# Reading an antibody interface with a DUF551 protein

The starting design was an antibody Fv that sat on its target, a DUF551 domain-containing protein from Enterobacterales, mainly through the long CDR-H3 loop. No binding was measured, and all the structures and outcomes here are computational predictions.

Target sequence: MSWISVDDELPKVTRSFELFIINSDKGIGVAYYSPHDGFKNVHINGSVQHSHHDITHWMQLPHPPASK

Starting design: VH: EVQLVESGAEVKKPGASVKVSCKASGYTFTHRMIHWVRQAPGQRLEWMGWIRPSNGDTKYSQKFQDRVTITRDTSASTAYMELSSLRSEDTAIYYCARFSLRASGNPNGGGGPTLAYWGQGTLVTVSS VL: QSALTQPASVSGSPGQSITISCTGTSSDVELINSVSWFQQHPGKAPKLMLYDVSERPSGVSSRFSGSKSGNTASLTISGLQAEDEADYYCSSFAGNYDPVFGGGTKLTVL

The predicted pose of the binder on its target:
Amino acid sequence: MSWISVDDELPKVTRSFELFIINSDKGIGVAYYSPHDGFKNVHINGSVQHSHHDITHWMQLPHPPASK
Amino acid sequence: EVQLVESGAEVKKPGASVKVSCKASGYTFTHRMIHWVRQAPGQRLEWMGWIRPSNGDTKYSQKFQDRVTITRDTSASTAYMELSSLRSEDTAIYYCARFSLRASGNPNGGGGPTLAYWGQGTLVTVSS
Amino acid sequence: QSALTQPASVSGSPGQSITISCTGTSSDVELINSVSWFQQHPGKAPKLMLYDVSERPSGVSSRFSGSKSGNTASLTISGLQAEDEADYYCSSFAGNYDPVFGGGTKLTVL
């Protein structure tokens, strides 16, 4: 729901690494983040990205839909 | 194509102030920090400070914090750096540069922060 | 506190390879993990040649390559040409957003 600028802060992970929604100069996608490696496994529009892109914002994934 | 275009050269006397502009194009101005870096003749690059254009937050180098003010005009997509109480040692080229954080689909990382885009530089000469 | 150290000058002959080093202080070992390299000709703005140690932006010749070992990042220029004569700066970020520049290296092509 709310975008966080990478210029303000980077994701904080509570596990080894976590998946985030990202905004880039080429559109919205997903990427893993870890403090050691930074953003990685970038996919935009469902496609793996071979070129480097400017990551501008990130967002937590929503919680899964309720079971019942 | 990201471009940063700076204002023209300035000649100032000691004790005056100078304000350099940096007009950005080719991206959403509020999405990225702008840094100011200067270089005196024959000297190294020297960071002065940054601004977050979205909210106007700044951070200044300890060396310059008493004399530098960095501002922006989001409607003009322009950042400004003002240096007051000028001295002869402030003679330098003043650059604006844009922050980037790059990444790819590489599972091992292989990207990171850099200053990928620079203005052409503004020569400020301080002489009596 | 945070510092990147470069040699003041290096020289080479056309066709040779040269290497410019960039060494972090012991307190800033992580600075070397995200080093950028800039080329600067007299009177011109710095140009990004490499970032994240070894990544080349589009349009930069493959003669420019980067590596790291320990607390030292290196820029290697192979097949040295006259137009490579310039000042070269390494740079990184203290924390996430505060740039640190090396002192610069003047490359002379003899």

Numbering runs sequentially along each chain and follows no antibody scheme. Heavy-chain L101 and A103 lay against target F39 and I55, while the surrounding CDR-H3 backbone hydrogen-bonded to the target's main chain. Heavy-chain R32, R52 and R98 formed salt bridges with target D7, D8 and D54, respectively. Light-chain Y97 covered target V6 to D8, and light-chain Y51 and E55 met target H52.

## Round 1: Heavy-chain L101Y

Predicted binding was stronger with heavy-chain L101Y, which became the running best. The leucine in CDR-H3 had rested against target V6, F39 and I55. Tyrosine kept V6, F39 and the main-chain bond to I55, reached L10, and hydrogen-bonded to the F39 backbone. A ring with a polar tip plausibly suits a hydrophobic patch bordered by exposed backbone. The loop also shifted, with heavy-chain G111 gaining bonds to target D37 and F39 and heavy-chain N106 losing its bond to target N41.

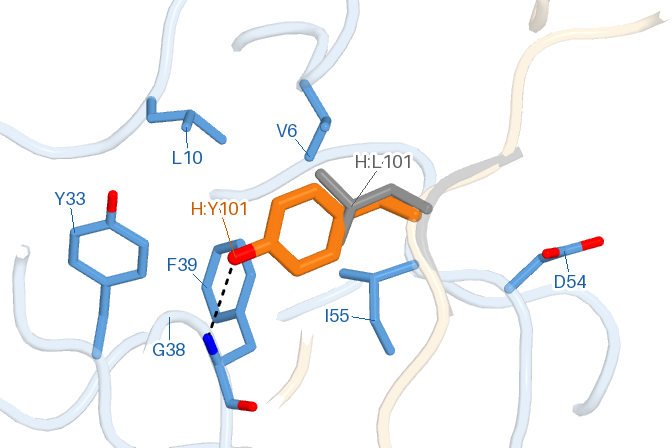
Heavy-chain L101Y near target V6, L10, F39 and I55, with the old side chain gray, the new one orange and target residues blue. In every panel, a dashed line is a polar contact in that particular model; some don't hold up in repeat predictions, and the text doesn't count them.

## Round 2: Light-chain Y97V

Light-chain Y97V left predicted binding essentially unchanged and was not kept. The CDR-L3 tyrosine had covered target V6, D7 and D8 and bonded to the backbone of V6 and E9, whereas valine touched only D7. Light-chain N96 picked up target V6 and L10, perhaps making up the difference.

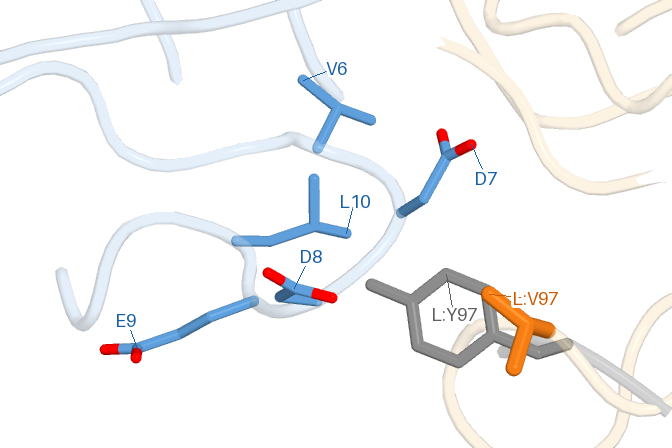
Light-chain Y97V beside target residues V6 through L10.

## Round 3: Heavy-chain R32E

The predicted effect of heavy-chain R32E was strongly negative, and it was dropped. The CDR-H1 arginine had made a salt bridge with target D7, touched T56 and bonded to the I55 backbone. The variant could not be placed reliably, so its contacts are unknown. Repulsion between glutamate and this acidic surface is a likely cause.

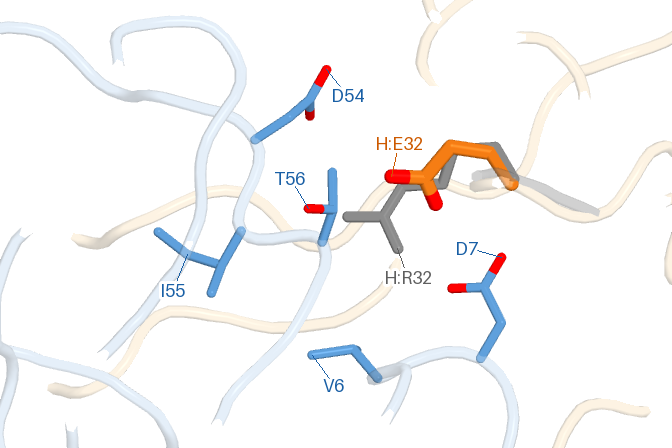
Heavy-chain R32E, laid onto the earlier design's pose, near target D7, D54, I55 and T56.

## Round 4: Heavy-chain S104N

Heavy-chain S104N made no real difference to predicted binding, and serine stayed. Asparagine lost the contact with target H52 but preserved the backbone bonds to N41 and V42, suggesting that this CDR-H3 position worked mostly through its main chain.

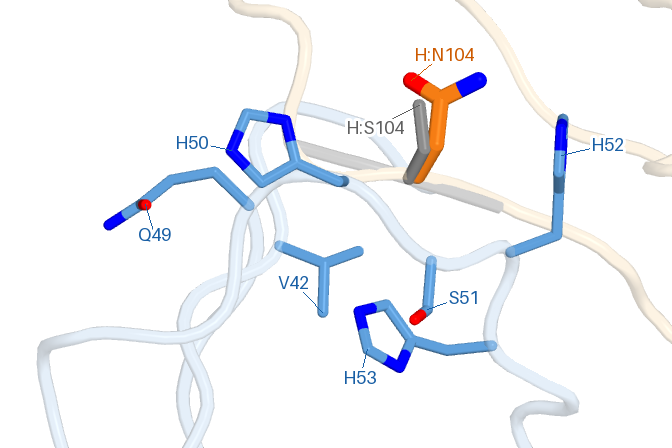
Heavy-chain S104N near target V42, Q49, H52 and H53.

## Round 5: Heavy-chain G105V

With heavy-chain G105V, predicted binding held level, so the running best stood. The CDR-H3 residue exchanged a backbone bond to target Q49 for contact with S51 and H52. Heavy-chain A103 gained target I55, but heavy-chain Y101 and G111 lost their bonds to target F39. Gains and losses may have cancelled.

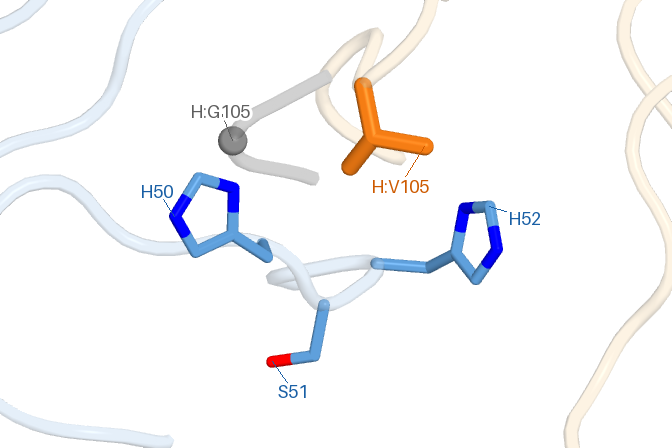
Heavy-chain G105V near target H50, S51 and H52, with the old binder laid onto the new pose.

## Round 6: Heavy-chain Y117R

Heavy-chain Y117R had a neutral predicted effect and was set aside. The tyrosine at the end of CDR-H3 had only grazed target D54. Arginine could in principle pair with that carboxylate, but it found no lasting contact with the target.

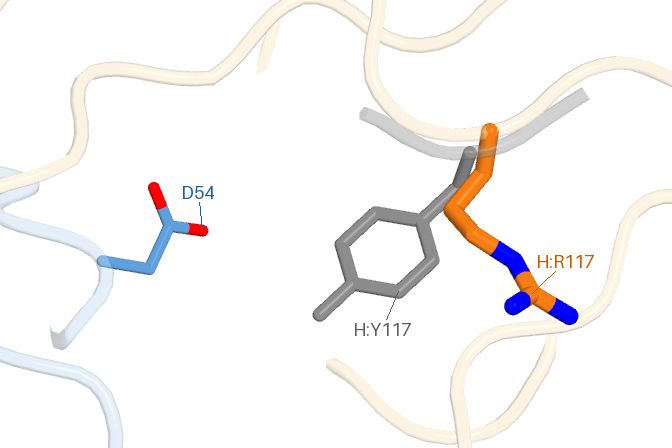
Heavy-chain Y117R and target D54.

## Round 7: Heavy-chain S100K

Predicted binding was sharply reduced by heavy-chain S100K, which was discarded. The CDR-H3 serine had hydrogen-bonded to target D54, whereas lysine lay against it without forming a salt bridge. Heavy-chain R102 gained contact with target H52, while light-chain Y51 lost its bond to that histidine. The site probably suited a short donor better than a long one, despite lysine's complementary charge.

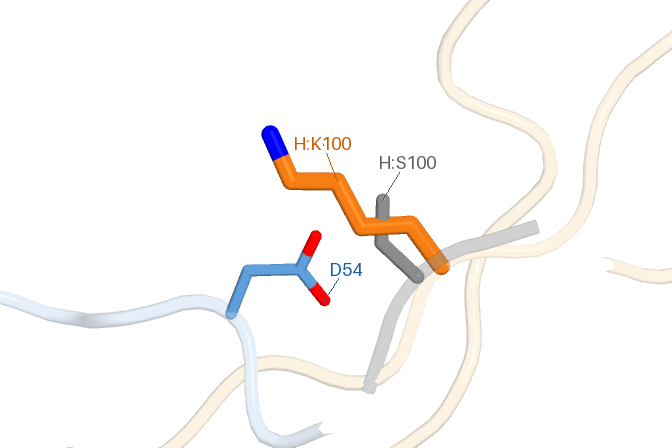
Heavy-chain S100K and target D54.

## Round 8: Light-chain N96F

Light-chain N96F gave about the same predicted binding and was not carried forward. Phenylalanine turned a glancing CDR-L3 contact with target L10 into a fuller one, but light-chain Y97 lost its packing against target V6 as nearby contacts rearranged. Extra hydrophobic surface here brought no evident net benefit.

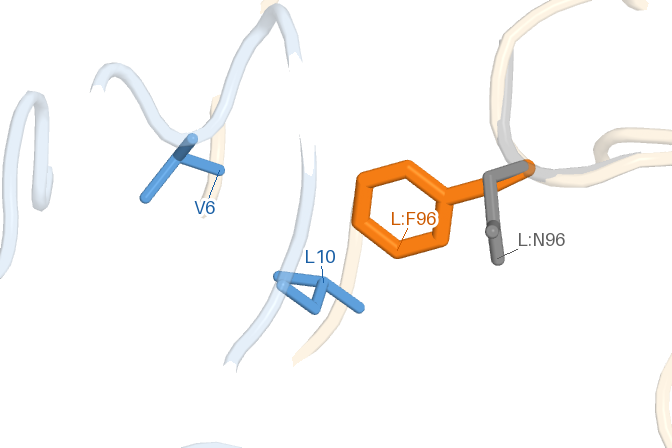
Light-chain N96F near target V6 and L10.

## Round 9: Heavy-chain G109N

Predicted binding was unchanged by heavy-chain G109N, and glycine remained. Both residues merely brushed target K40, so this part of CDR-H3 seemed to offer an amide little to engage.

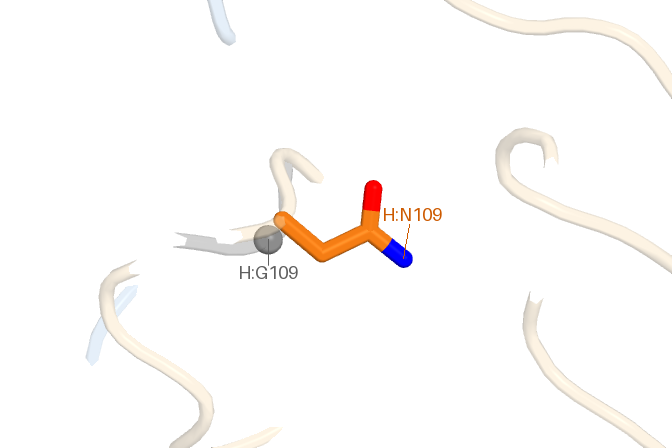
Heavy-chain G109N, with no target residue close enough to be drawn.

## Round 10: Heavy-chain Y117F

Heavy-chain Y117F was also neutral for predicted binding and was left behind. The faint contact with target D54 disappeared, and heavy-chain R102 gained a bond to the target H52 backbone. Together with round 6, this suggested that position 117 contributed little to the interface.

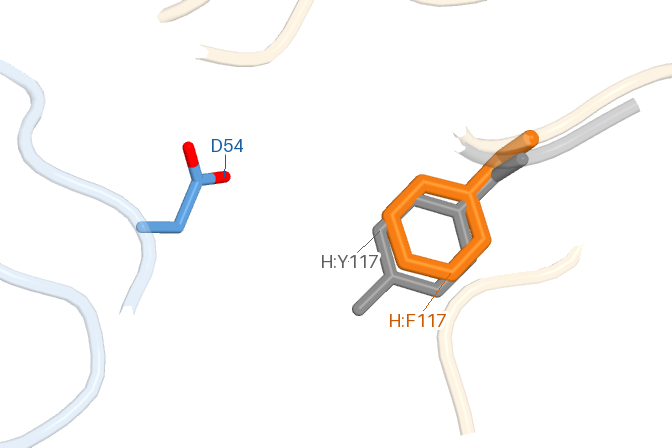
Heavy-chain Y117F and target D54.

## Round 11: Heavy-chain A103V

Heavy-chain A103V improved predicted binding and joined L101Y in the running best. Alanine's side chain had been touching only target F39. Valine reached F39, K40, V42 and I55 while keeping the backbone bond to H53, so its branched side chain probably filled a largely hydrophobic hollow more completely. Backbone bonds elsewhere in CDR-H3 were reshuffled, with heavy-chain G105 switching from target Q49 to S51.

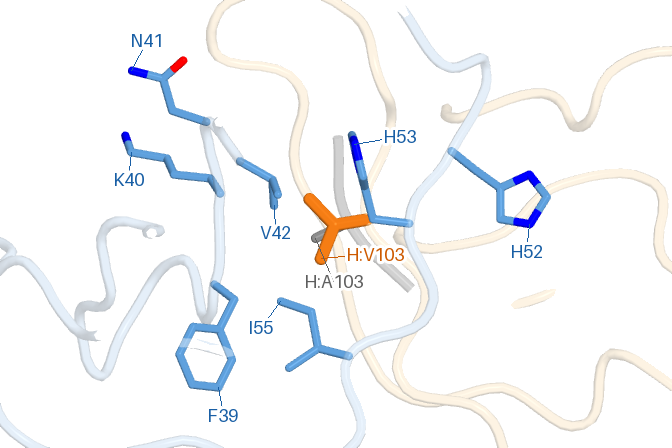
Heavy-chain A103V among target F39, K40, V42, H53 and I55.

## Round 12: Heavy-chain Y101F

Predicted binding was much weaker with heavy-chain Y101F, so tyrosine was retained. Phenylalanine still met target V6, L10 and F39 and kept the main-chain bonds to D54 and I55, but could not bond to the F39 backbone. Heavy-chain V103 also lost target V42, and heavy-chain G105 lost target S51. The hydroxyl, the only chemical difference, may have helped seat the whole loop. Its bond had vanished without penalty in round 5, however, so that bond alone does not explain the drop.

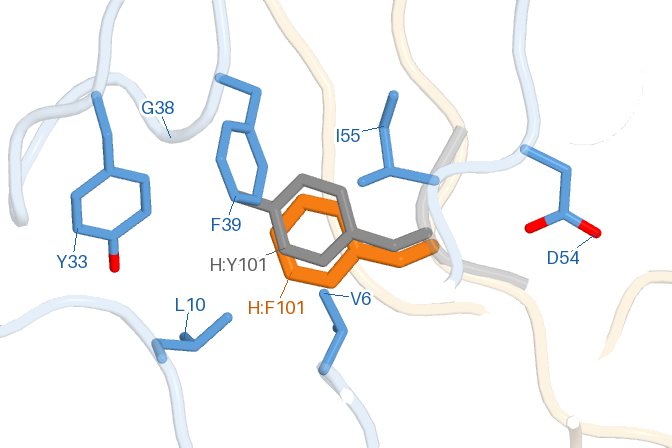
Heavy-chain Y101F near target V6, L10, F39, D54 and I55.

## Round 13: Light-chain S58R

Light-chain S58R had no appreciable effect on predicted binding and was not adopted. In CDR-L2, arginine rested against target S51, which serine had only skimmed, and heavy-chain N108 gained a bond to target N41. These peripheral additions apparently mattered little.

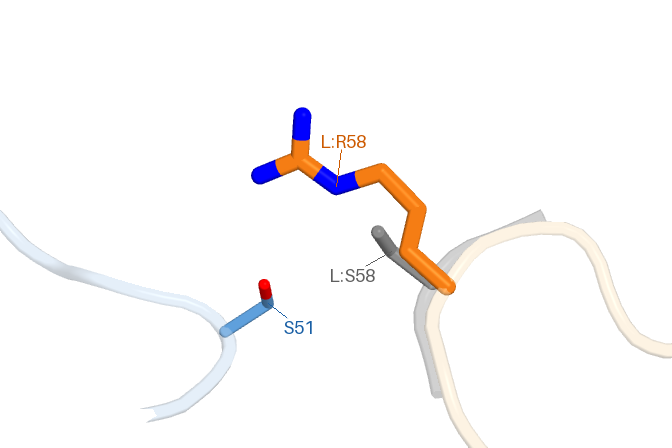
Light-chain S58R and target S51.

## Round 14: Heavy-chain R102Y

For heavy-chain R102Y the predicted effect was positive, and the running best now carried L101Y+R102Y+A103V. The CDR-H3 arginine had touched target H52 alone, while tyrosine lay against both H52 and D54. A flat, relatively rigid ring probably covered this surface better than a flexible chain, and the arginine had no salt bridge to lose.

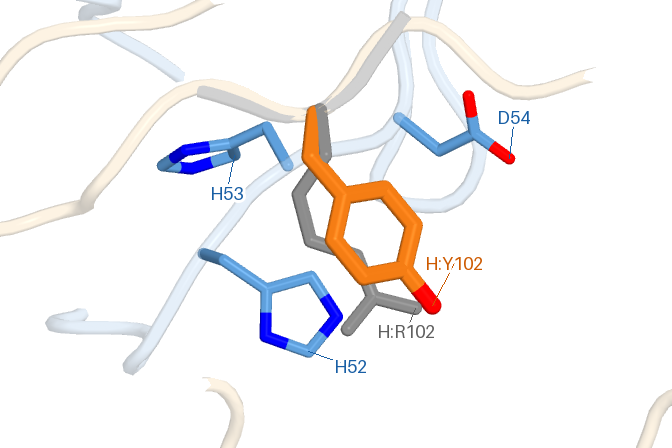
Heavy-chain R102Y beside target H52, H53 and D54.

## Round 15: Light-chain S58Q

Predicted binding stayed about the same with light-chain S58Q, and serine was kept. Glutamine turned a marginal contact with target S51 into a hydrogen bond, while heavy-chain R32 lost some packing against target D7. As in round 13, reaching S51 from CDR-L2 brought no clear gain.

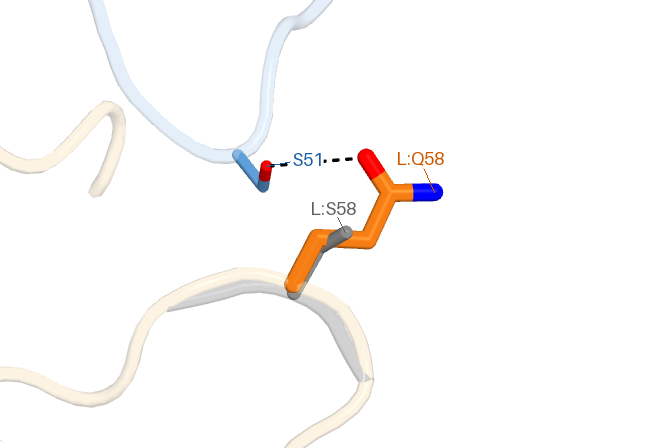
Light-chain S58Q and target S51.

## Round 16: Heavy-chain V103E

Heavy-chain V103E greatly reduced predicted binding and was rejected. Glutamate still touched target K40, V42 and I55 and added hydrogen bonds to H53 and the N41 backbone, but lost F39. Heavy-chain G105 also lost its bond to target S51. Stripping water from a carboxylate in this mostly nonpolar hollow probably cost more than the new bonds repaid.

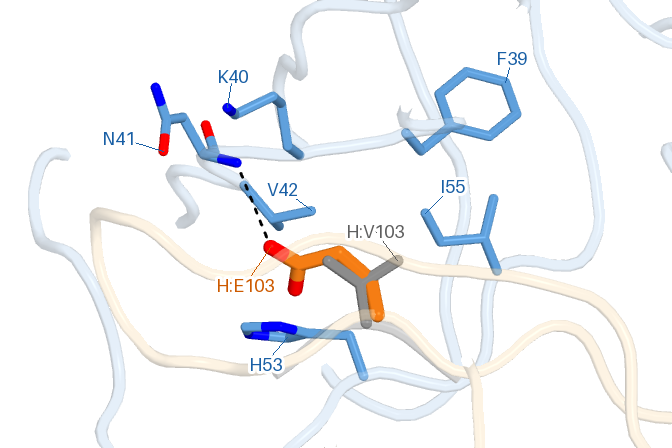
Heavy-chain V103E among target F39, K40, N41, V42, H53 and I55.

## Round 17: Heavy-chain F99Y

With heavy-chain F99Y, predicted binding was effectively unchanged, and the running best stood. Either ring at this CDR-H3 position lay against target D7, and the added hydroxyl found no target partner. Light-chain Y97 gained a bond to the target E9 backbone, to no evident advantage.

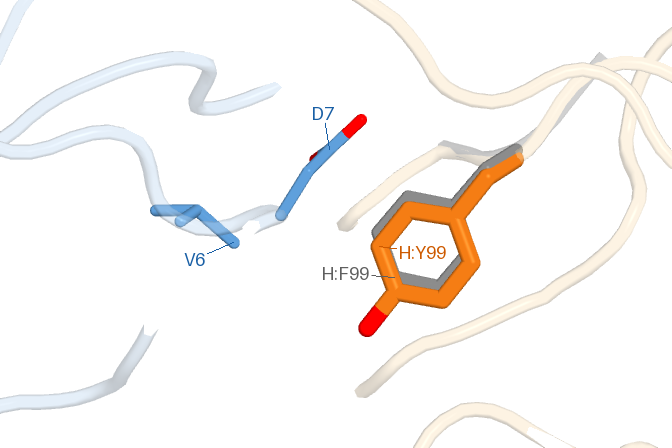
Heavy-chain F99Y near target V6 and D7.

## The final design

The best design overall carried heavy-chain L101Y+R102Y+A103V, consecutive residues in CDR-H3. Its predicted binding was much stronger than that of the starting design, and its interface was modelled with confidence.

Final design: VH: EVQLVESGAEVKKPGASVKVSCKASGYTFTHRMIHWVRQAPGQRLEWMGWIRPSNGDTKYSQKFQDRVTITRDTSASTAYMELSSLRSEDTAIYYCARFSYYVSGNPNGGGGPTLAYWGQGTLVTVSS VL: QSALTQPASVSGSPGQSITISCTGTSSDVELINSVSWFQQHPGKAPKLMLYDVSERPSGVSSRFSGSKSGNTASLTISGLQAEDEADYYCSSFAGNYDPVFGGGTKLTVL

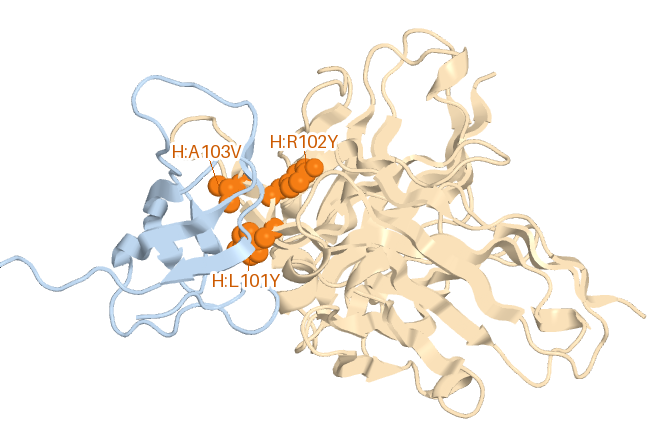
The whole final complex, with the target pale blue, the binder pale orange and the side chains that differ from the start as orange spheres.

## What this target wants from a binder

The predictions favor a CDR-H3 that bonds to the main chain of target H53 and I55 and presents well-fitted side chains from heavy-chain positions 100 to 103. Position 100 preferred a small hydrogen-bond donor beside target D54. Position 101 preferred tyrosine, with its ring against target V6, L10 and F39 and its hydroxyl at the F39 backbone. Position 102 preferred an aromatic ring across target H52 and D54, and position 103 a compact, branched hydrophobe among target F39, K40, V42 and I55.

Around that core, the predictions favor keeping heavy-chain R32 opposite target D7 and D54. Heavy-chain R52 and R98 also paired with target aspartates, though neither was varied. They argue against glutamate at heavy-chain 32 or 103, lysine at 100, and removing the hydroxyl at 101. The changes tried in the light chain and elsewhere in CDR-H3 were tolerated, but added contacts there did not improve predicted binding.